# Editing a minibinder against a bacterial glucuronosyltransferase

The target is a bacterial glucuronosyltransferase.

Target sequence: MRKRLLAVASGGGHWEQLAIISQSFDKFDVLYATTLPGLPEKSGLAPSVLVTDANRDRPLQMLLCAKDIAGVILKFRPNIIISTGAAPGFIALLFGKMLGAKVIWVDSVANSEQLSLSGKLASRFADRVLTQWQHLAGQSKSQYMGGVL

Starting binder: MTKKEMIELMEYELKKAGKYNDASKKEILEFVKDFSGWTNKERYIAFKLKVYNTDKQRQEALEKVIYLILLIYGEVTDKEKLERLFEKVAKN

The predicted pose of the binder on its target:
Amino acid sequence: MRKRLLAVASGGGHWEQLAIISQSFDKFDVLYATTLPGLPEKSGLAPSVLVTDANRDRPLQMLLCAKDIAGVILKFRPNIIISTGAAPGFIALLFGKMLGAKVIWVDSVANSEQLSLSGKLASRFADRVLTQWQHLAGQSKSQYMGGVL
Amino acid sequence: MTKKEMIELMEYELKKAGKYNDASKKEILEFVKDFSGWTNKERYIAFKLKVYNTDKQRQEALEKVIYLILLIYGEVTDKEKLERLFEKVAKN
Repeated sequence: MRKRLLAVASGGGHWEQLAIISQSFDKFDVLYATTLPGLPEKSGLAPSVLVTDANRDRPLQMLLCAKDIAGVILKFRPNIIISTGAAPGFIALLFGKMLGAKVIWVDSVANSEQLSLSGKLASRFADRVLTQWQHLAGQSKSQYMGGVL
Repeated sequence: MTKKEMIELMEYELKKAGKYNDASKKEILEFVKDFSGWTNKERYIAFKLKVYNTDKQRQEALEKVIYLILLIYGEVTDKEKLERLFEKVAKN
């Protein structure tokens, strides 16, 4: 029976990076979660669900995102969660780890000067934190994976 | 960074890498559209990585991801191989 993998990214560049990494998911039952409609379809990635975007400036949206993510995790019951960002991805890794999933954070290519805040916080509990910038390796226990673009 | 400045810098990186051609303006505009919602600085950073990243380096990054996932679930057992994969990419 295949392991279940939940792949989470907000829209735009976070999603584009996740879609490229999805080439590595062939052995898994994958569910994609994103914040913008149409992105999984454009990338040819299925099945997918839509979750509310998270923003620190809007606490209600943060709570709705957390509710959506919790619902997805409880229904899909992933063994693995991987995310390229942003806050929705961080929430998924946190909740998934609390429920026994293995969780991997891939810090976005946009964070070339230092790891993102979410990446630094994720390093406290994630099974792996990866960076796409060699000079950032070691920061918050991150490992340099190379660039996916 | 303005949109004009971002586009000019992206063209500069292609020219510096010897990859600038008649299709480059279209390539840049498509990239900017695909990375909508990011700031112009973020788009430029991502584009720069794309310009200088090789197919081999890209494939090595993807190999690290799949091997890591498989190791976590015990489908492969060689932790030293995983660390060698990360060390190999870091040397390049």

All structures and binding outcomes here come from computed models of the complex, not from measurements.

## p.Leu49Met and p.Tyr73Gln

Binder Leu49, in helix 3, rests on target Val109 and Trp133, while Tyr73, in helix 4, meets target Lys3. What do methionine and glutamine do in their places?

Prediction: The mutant ranks higher than the start and becomes the baseline. Met49 extends to target Gly147 and Leu149, while Gln73 touches target Ile80 and hydrogen-bonds to the Asn79 backbone. Either the longer reach or the added bond could help.

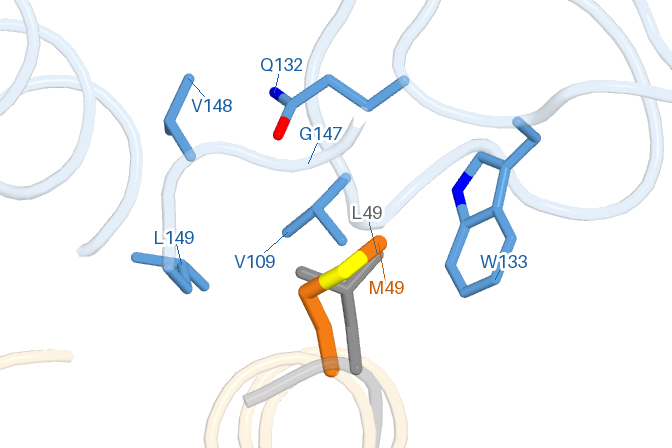
The p.Leu49Met edit, old side chain gray and new orange, with target residues including Val109, Trp133 and Leu149 in blue. Dashes in these pictures mark polar contacts in a single prediction; the text follows the consensus of the predictions, so the two can differ.

## p.Arg58Leu and p.Ile69Met

In helix 4, Arg58 hydrogen-bonds to the backbone of the target's last residue, Leu149, and Ile69 sits among target Leu5, Phe25, Phe28 and Ile80. How do leucine and methionine compare?

Prediction: Computed binding drops sharply, so the baseline stays. Leu58 touches only target Ile20, and Met69 loses target Ile80. Losing a polar anchor and loosening hydrophobic packing may both contribute.

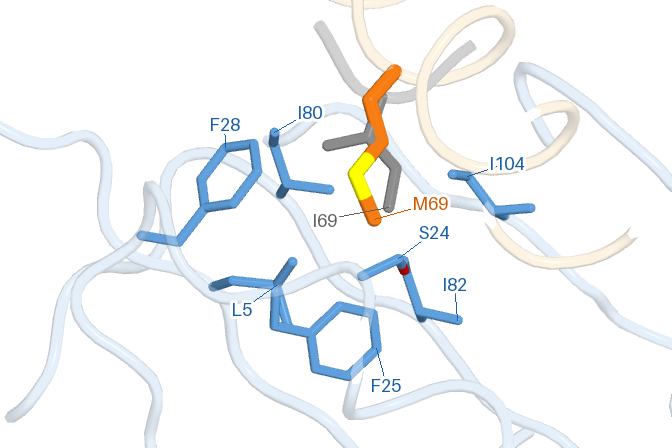
The p.Ile69Met edit with target Phe25, Phe28 and Ile80.

## p.Ile66Arg and p.Ile72Leu

Also in helix 4, Ile66 touches target Ser24, and Ile72 lies against target Lys102 and Ile104. What follows when they become arginine and leucine?

Prediction: The modelled interaction gets stronger, and both edits join the baseline. Arg66 adds a salt bridge to target Asp26, and Leu72 adds contact with target Ile80. Charge pairing and a better hydrophobic fit are both plausible causes.

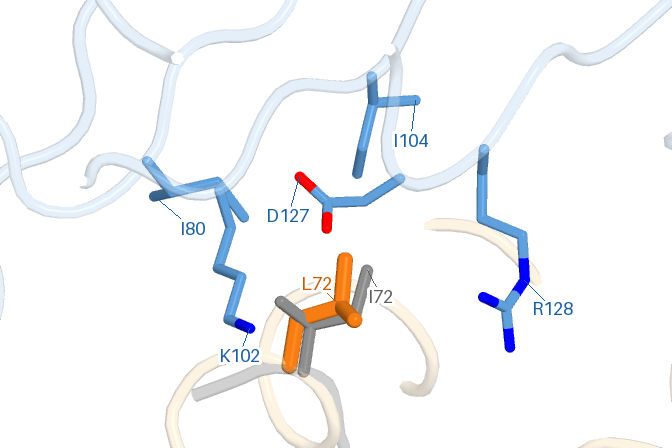
The p.Ile72Leu edit beside target Ile80, Lys102 and Ile104.

## p.Ile69Tyr and p.Gln73Glu

Binder Ile69 nestles against target Phe25, Phe28 and Ile80, and Gln73 bonds to the target's Asn79 backbone. How do tyrosine and glutamate fare there?

Prediction: This mutant ranks lower and is set aside. Tyr69 keeps only target Phe28, and Glu73 just grazes target Lys3. The ring probably fits poorly, and glutamate cannot donate a hydrogen bond as glutamine does.

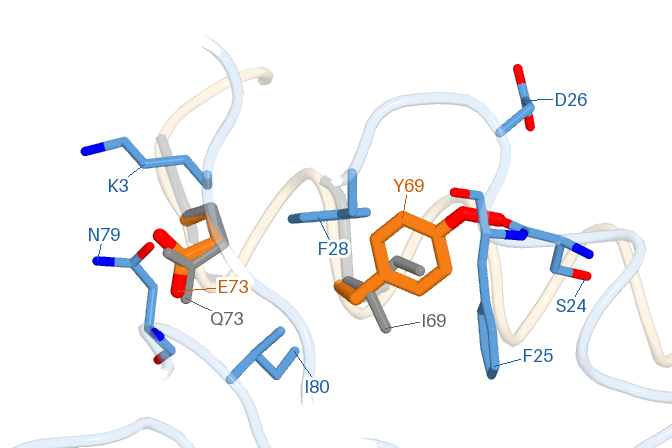
The p.Ile69Tyr and p.Gln73Glu edits with target Lys3, Phe28 and Asn79.

## p.Ile45Tyr and p.Val65Leu

Ile45, in binder helix 3, leans on target Trp133, while Val65, in helix 4, touches target Ser24. What is the effect of enlarging both?

Prediction: By the model, the mutant is less likely to bind, and the baseline holds. Tyr45 leaves target Trp133 for Ser112, while Leu65 adds target Ile21, Ile104 and Met145. Lost tryptophan packing may outweigh those additions, or the leucine may crowd its neighbours.

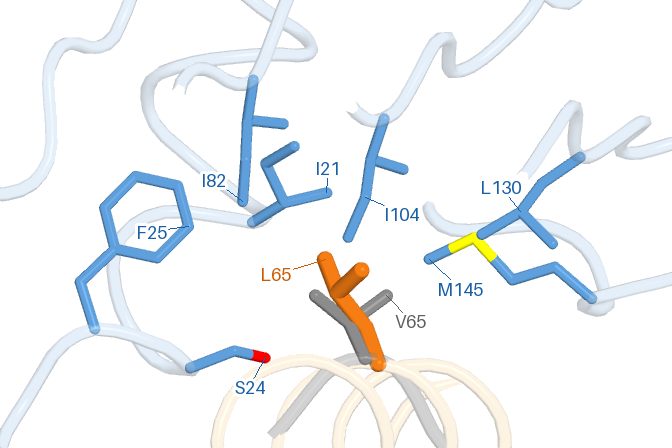
The p.Val65Leu edit among target Ile21, Ser24, Ile104 and Met145.

## p.Asp34Asn and p.Met49Gln

Asp34, in binder helix 2, forms a salt bridge with target Lys42 but lies near the like-charged Glu16. Binder Met49 touches target Val109, Trp133 and Gly147. What if both become amides?

Prediction: The ranking hardly moves, and neither edit is kept. Asn34 hydrogen-bonds to target Lys42, shedding repulsion and salt bridge together. Gln49 trades target Trp133 for hydrogen bonds to Gln132 and the Val148 and Leu149 backbone. Gains and losses seem to cancel.

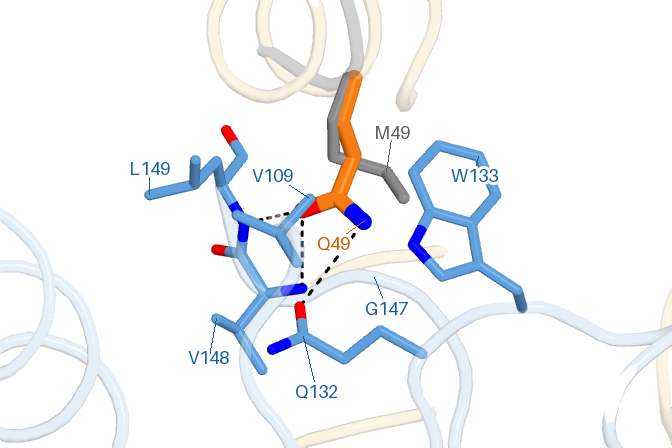
The p.Met49Gln edit with target Gln132, Trp133, Val148 and Leu149.

## p.Ala61Ser and p.Val89Ser

Ala61, in binder helix 4, lies on target Met145 and Gly146, and Val89, in helix 5, meets target Tyr144. What does serine do at each site?

Prediction: Computed binding stays about level, leaving the baseline in place. Ser61 hydrogen-bonds to the target backbone at Met145 and Gly147, and Ser89 still touches target Tyr144. The new bonds may only repay the cost of taking a hydroxyl out of water.

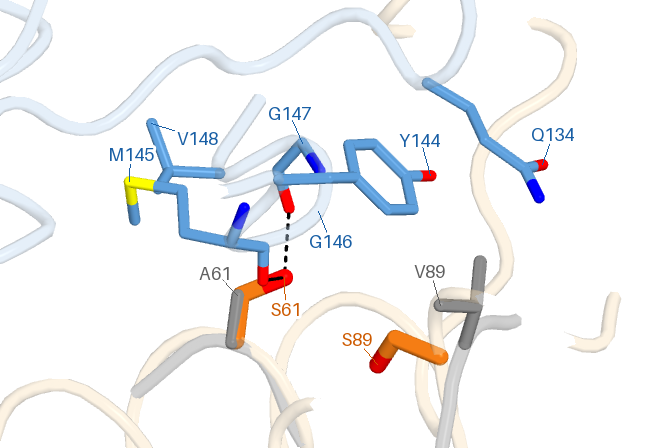
The p.Ala61Ser and p.Val89Ser edits near target Tyr144, Met145 and Gly147.

## p.Ala61Lys and p.Glu75Leu

Binder Ala61 contacts target Met145 and Gly146, whereas Glu75, in a binder loop, only brushes target Lys3. How does the design respond to lysine and leucine?

Prediction: It ranks alongside the baseline, which is retained. Lys61 gives up target Met145 but bonds to the Gly147 backbone, perhaps an even exchange. Leu75 remains at the fringe, with little to bury itself against.

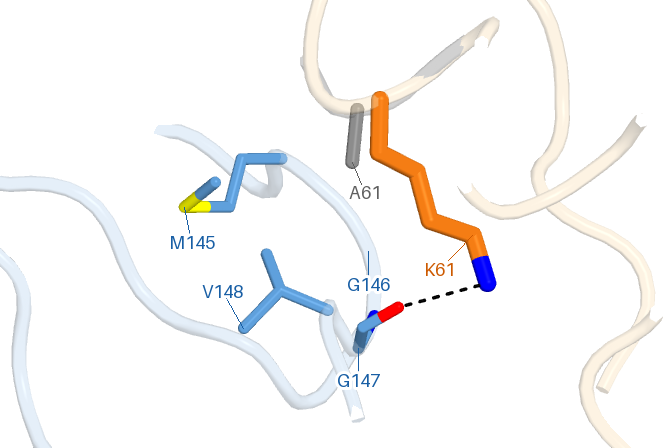
The p.Ala61Lys edit beside target Met145, Gly146 and Gly147.

## p.Trp38Glu and p.Lys64Val

Trp38, in a binder loop, covers target Gly13, His14, Val109 and Ala110. Lys64, in helix 4, bonds to the target's Met145 backbone. What comes of substituting glutamate and valine?

Prediction: Computed binding goes up, making this the new baseline. Glu38 hydrogen-bonds to the backbone of target Gly13, while Val64 scarcely reaches target Met145. Gly13 begins a target helix, where exposed backbone NH groups often suit a carboxylate. That may help, but with so much packing lost, the contacts do not fully explain the gain.

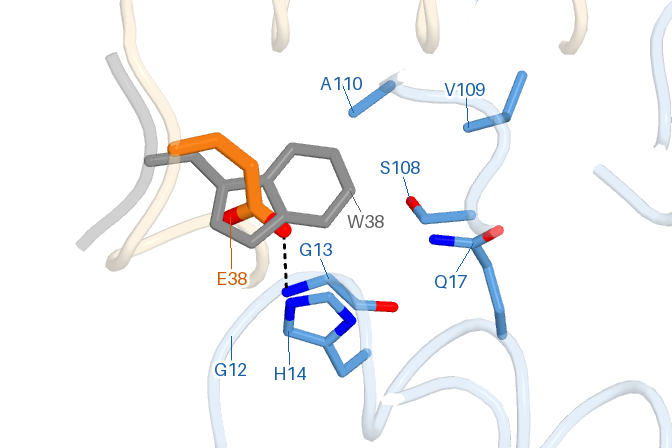
The p.Trp38Glu edit with target Gly13, His14, Val109 and Ala110.

## p.Glu38Asp and p.Ile69His

Binder Glu38 reaches the target's Gly13 backbone, and Ile69 occupies the patch of target Phe25, Phe28 and Ile80. What happens with a shorter acid and a histidine?

Prediction: The modelled interaction gets much weaker, and both edits are dropped. The binder shifts, Asp38 loses the backbone bond, and His69 contacts target Ser24 and Asp26. Aspartate may be too short, and histidine too polar for the hydrophobic patch.

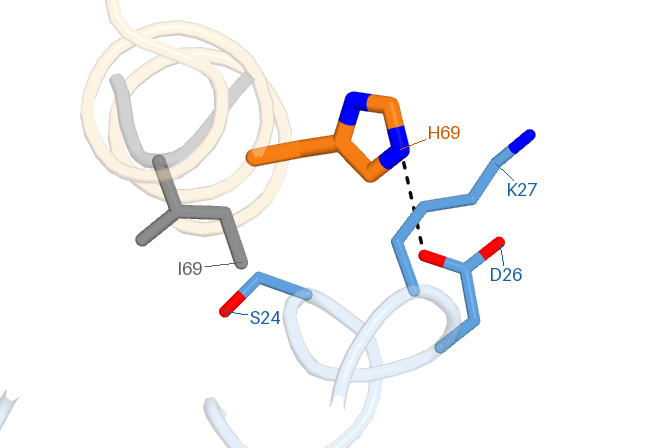
The p.Ile69His edit near target Ser24, Asp26 and Lys27, with the old binder overlaid on the new pose.

## p.Leu62Gly and p.Leu68Phe

Along helix 4, Leu62 presses on target Ile20, Ile21 and Gln23, and Leu68 on target Ile104, Arg128 and Leu130. What if the first becomes glycine and the second phenylalanine?

Prediction: The pair ranks lower, so the baseline stands. Gly62 retains only a backbone hydrogen bond to target Ser24. Phe68 swaps target Ile104 for Gln143, and binder Phe86 loses target Leu130 and Gln143. Glycine probably leaves a gap and loosens the helix, while the new ring may displace Phe86.

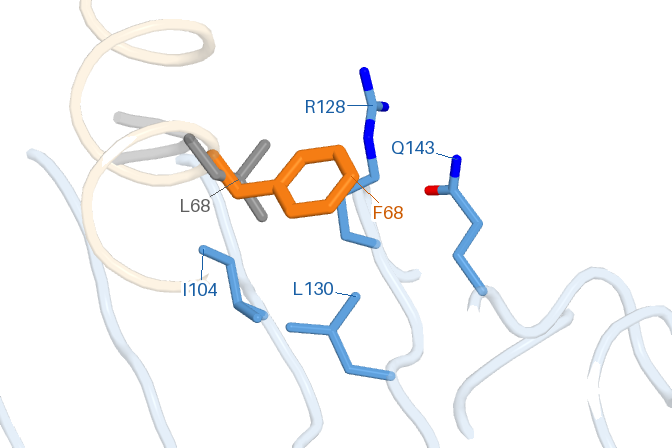
The p.Leu68Phe edit among target Ile104, Arg128, Leu130 and Gln143.

## p.Asn40Tyr and p.Phe86Met

Asn40, in binder helix 3, has no lasting contact with the target. Phe86, in helix 5, rests on target Leu130, Gln143 and Tyr144. How do tyrosine and methionine perform?

Prediction: Computed binding goes down, and neither edit is adopted. Tyr40 stays off the target, Met86 keeps only target Gln143, and binder Asp34 loses its salt bridge. Reduced packing or an indirect effect of Tyr40 could be responsible.

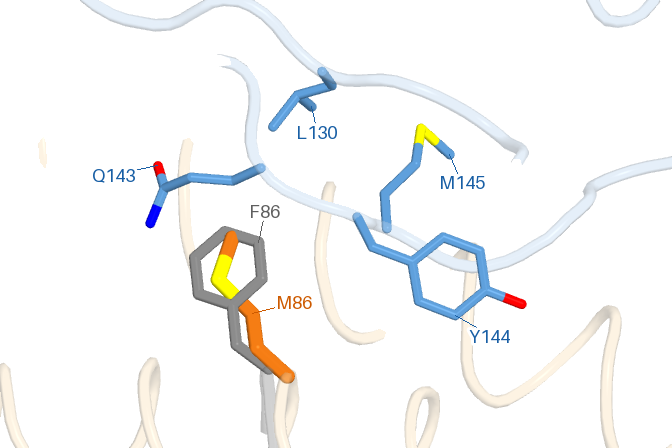
The p.Phe86Met edit with target Leu130, Gln143 and Tyr144.

## p.Ile69Ser and p.Leu70Ile

Binder Ile69 contacts target Phe25, Phe28 and Ile80, and its neighbour Leu70 meets target Lys27 and Phe28. Where do serine and isoleucine leave the design?

Prediction: It ranks far below the baseline and is discarded. The binder sits differently, with Ser69 on target Ser24 and Ile70 disengaged. Serine is probably too small and polar for the patch, though the edit at 70 may share the blame.

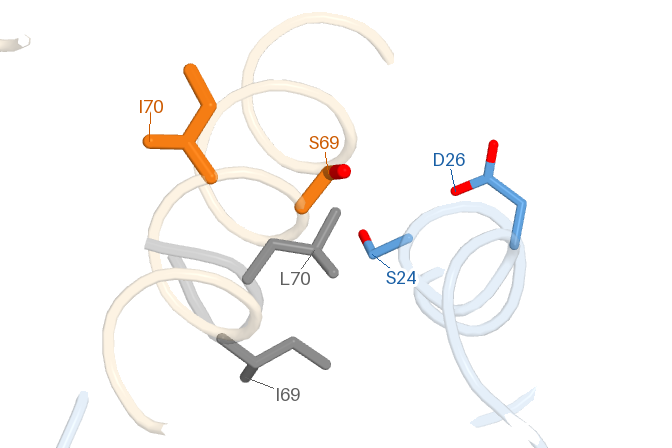
The p.Ile69Ser and p.Leu70Ile edits near target Ser24 and Asp26, with the old binder overlaid on the new pose.

## p.Ile69Tyr and p.Ala90Ile

Binder Ile69 sits on that same hydrophobic patch, while Ala90, in helix 5, bonds through its backbone to target Gln134. What do the bulkier tyrosine and isoleucine bring?

Prediction: Binding becomes much less likely, by the model, and the baseline remains. In a different docking arrangement, Tyr69 meets target Ser24 and Lys27, and Ile90 has no stable partner. Tyrosine again seems ill-fitting, but the steeper fall this time may reflect Ile90 or the changed baseline.

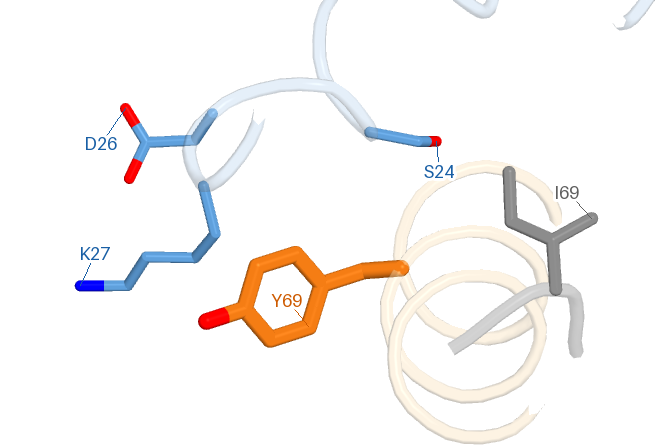
The p.Ile69Tyr edit near target Ser24, Asp26 and Lys27, with the old binder overlaid on the new pose.

## p.Ala61Thr and p.Phe86Ile

Binder Ala61 touches target Met145 and Gly146, and Phe86 spans target Leu130, Gln143 and Tyr144. What changes with threonine and isoleucine?

Prediction: The modelled interaction is about as strong as before, so the baseline carries on. Thr61 bonds to the target's Met145 and Gly147 backbone and reaches Val148, while Ile86 retains only target Gln143. One edit may offset the other, or both may matter little.

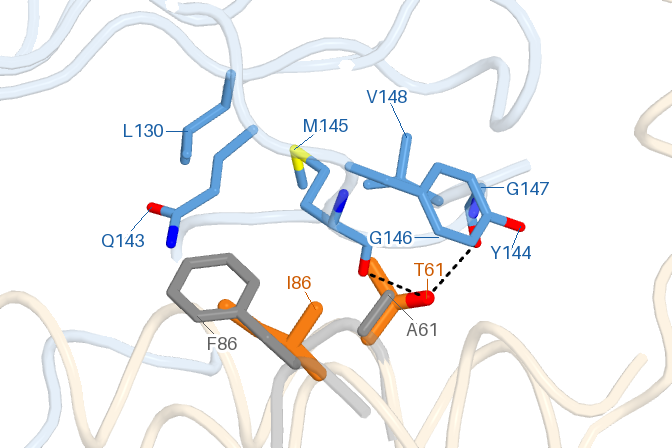
The p.Ala61Thr and p.Phe86Ile edits with target Leu130, Gln143, Met145 and Gly147.

## p.Met49Ile and p.Val89Leu

Binder Met49 reaches target Val109, Gln132, Trp133, Gly147 and Leu149, and Val89 lies on target Tyr144 and Met145. How do isoleucine and leucine compare?

Prediction: There is no clear change in rank, and the baseline is kept. Ile49 holds only target Val109 and Trp133, while Leu89 preserves valine's contacts. This suggests that methionine's extra reach is dispensable.

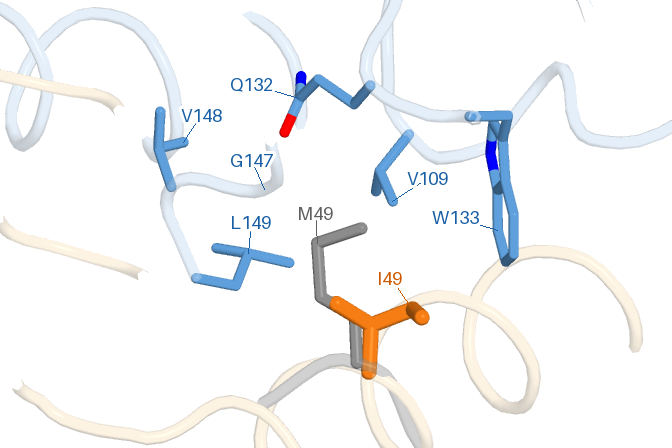
The p.Met49Ile edit beside target Val109, Trp133 and Leu149.

## p.Ile69Leu and p.Phe86Met

Binder Ile69 faces target Phe25, Phe28 and Ile80, and Phe86 faces target Leu130, Gln143 and Tyr144. What results from leucine and methionine here?

Prediction: The mutant is about as likely to bind, by the model, and does not replace the baseline. Leu69 keeps the patch and adds target Leu5 and Ile104, while Met86 again touches only target Gln143. Leucine appears to preserve the branched hydrophobic fit, and any cost of Met86 is either small or compensated.

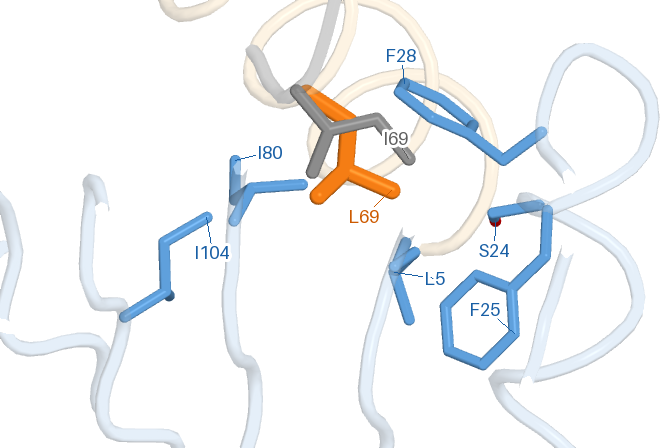
The p.Ile69Leu edit among target Leu5, Phe25, Phe28, Ile80 and Ile104.

## p.Ile45Val and p.Arg58Lys

Binder Ile45 touches target Ser112 and Trp133, and Arg58 bonds to the target backbone at Val148 and Leu149. What do the related valine and lysine do?

Prediction: Computed binding is essentially unchanged, and the baseline stays. Val45 keeps target Trp133, and Lys58 touches target Val148 without the hydrogen bonds. A positive charge near the target's C-terminus may be sufficient.

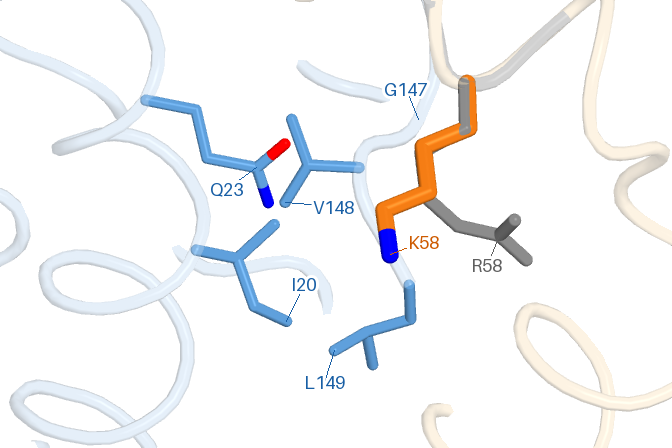
The p.Arg58Lys edit with target Gly147, Val148 and Leu149.

## What this target wants from a binder

The best design ranks far above the start and carries p.Trp38Glu, p.Leu49Met, p.Lys64Val, p.Ile66Arg, p.Ile72Leu and p.Tyr73Gln. Its interface is confidently predicted, though the edits came in pairs and none can be credited alone.

Final binder: MTKKEMIELMEYELKKAGKYNDASKKEILEFVKDFSGETNKERYIAFKMKVYNTDKQRQEALEVVRYLILLLQGEVTDKEKLERLFEKVAKN

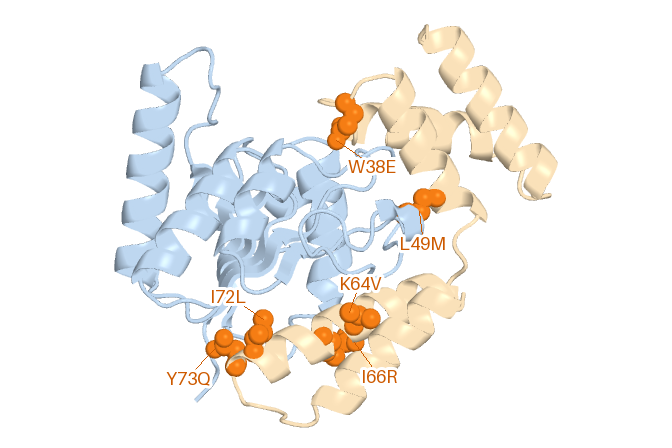
The whole final complex, target pale blue and binder pale orange, with side chains that differ from the start as orange spheres.

The predictions favor an interface built around binder helix 4, with isoleucine or leucine at 69 against target Phe25, Phe28 and Ile80. Every mutant with methionine, tyrosine, histidine or serine there ranks lower. Binder leucines at 62, 68, 70 and 72 and valine at 65 extend this hydrophobic face, while isoleucine or valine at 45 covers target Trp133.

Around that core, the favored design matches polar groups to the target: Glu38 to the target's Gly13 backbone, Arg66 to target Asp26, Gln73 to the target's Asn79 backbone, and a positive residue at 58 to the target's C-terminus. Binder positions 49, 61 and 89 appear tolerant, and extra hydrogen bonds at 49 or 61 bring no evident predicted gain.

Above all, the models argue against polar or aromatic side chains at binder position 69. With less certainty, they also disfavor tyrosine at 45, leucine at 58, glycine at 62 and glutamate at 73, each of which gives up a contact that the best design keeps.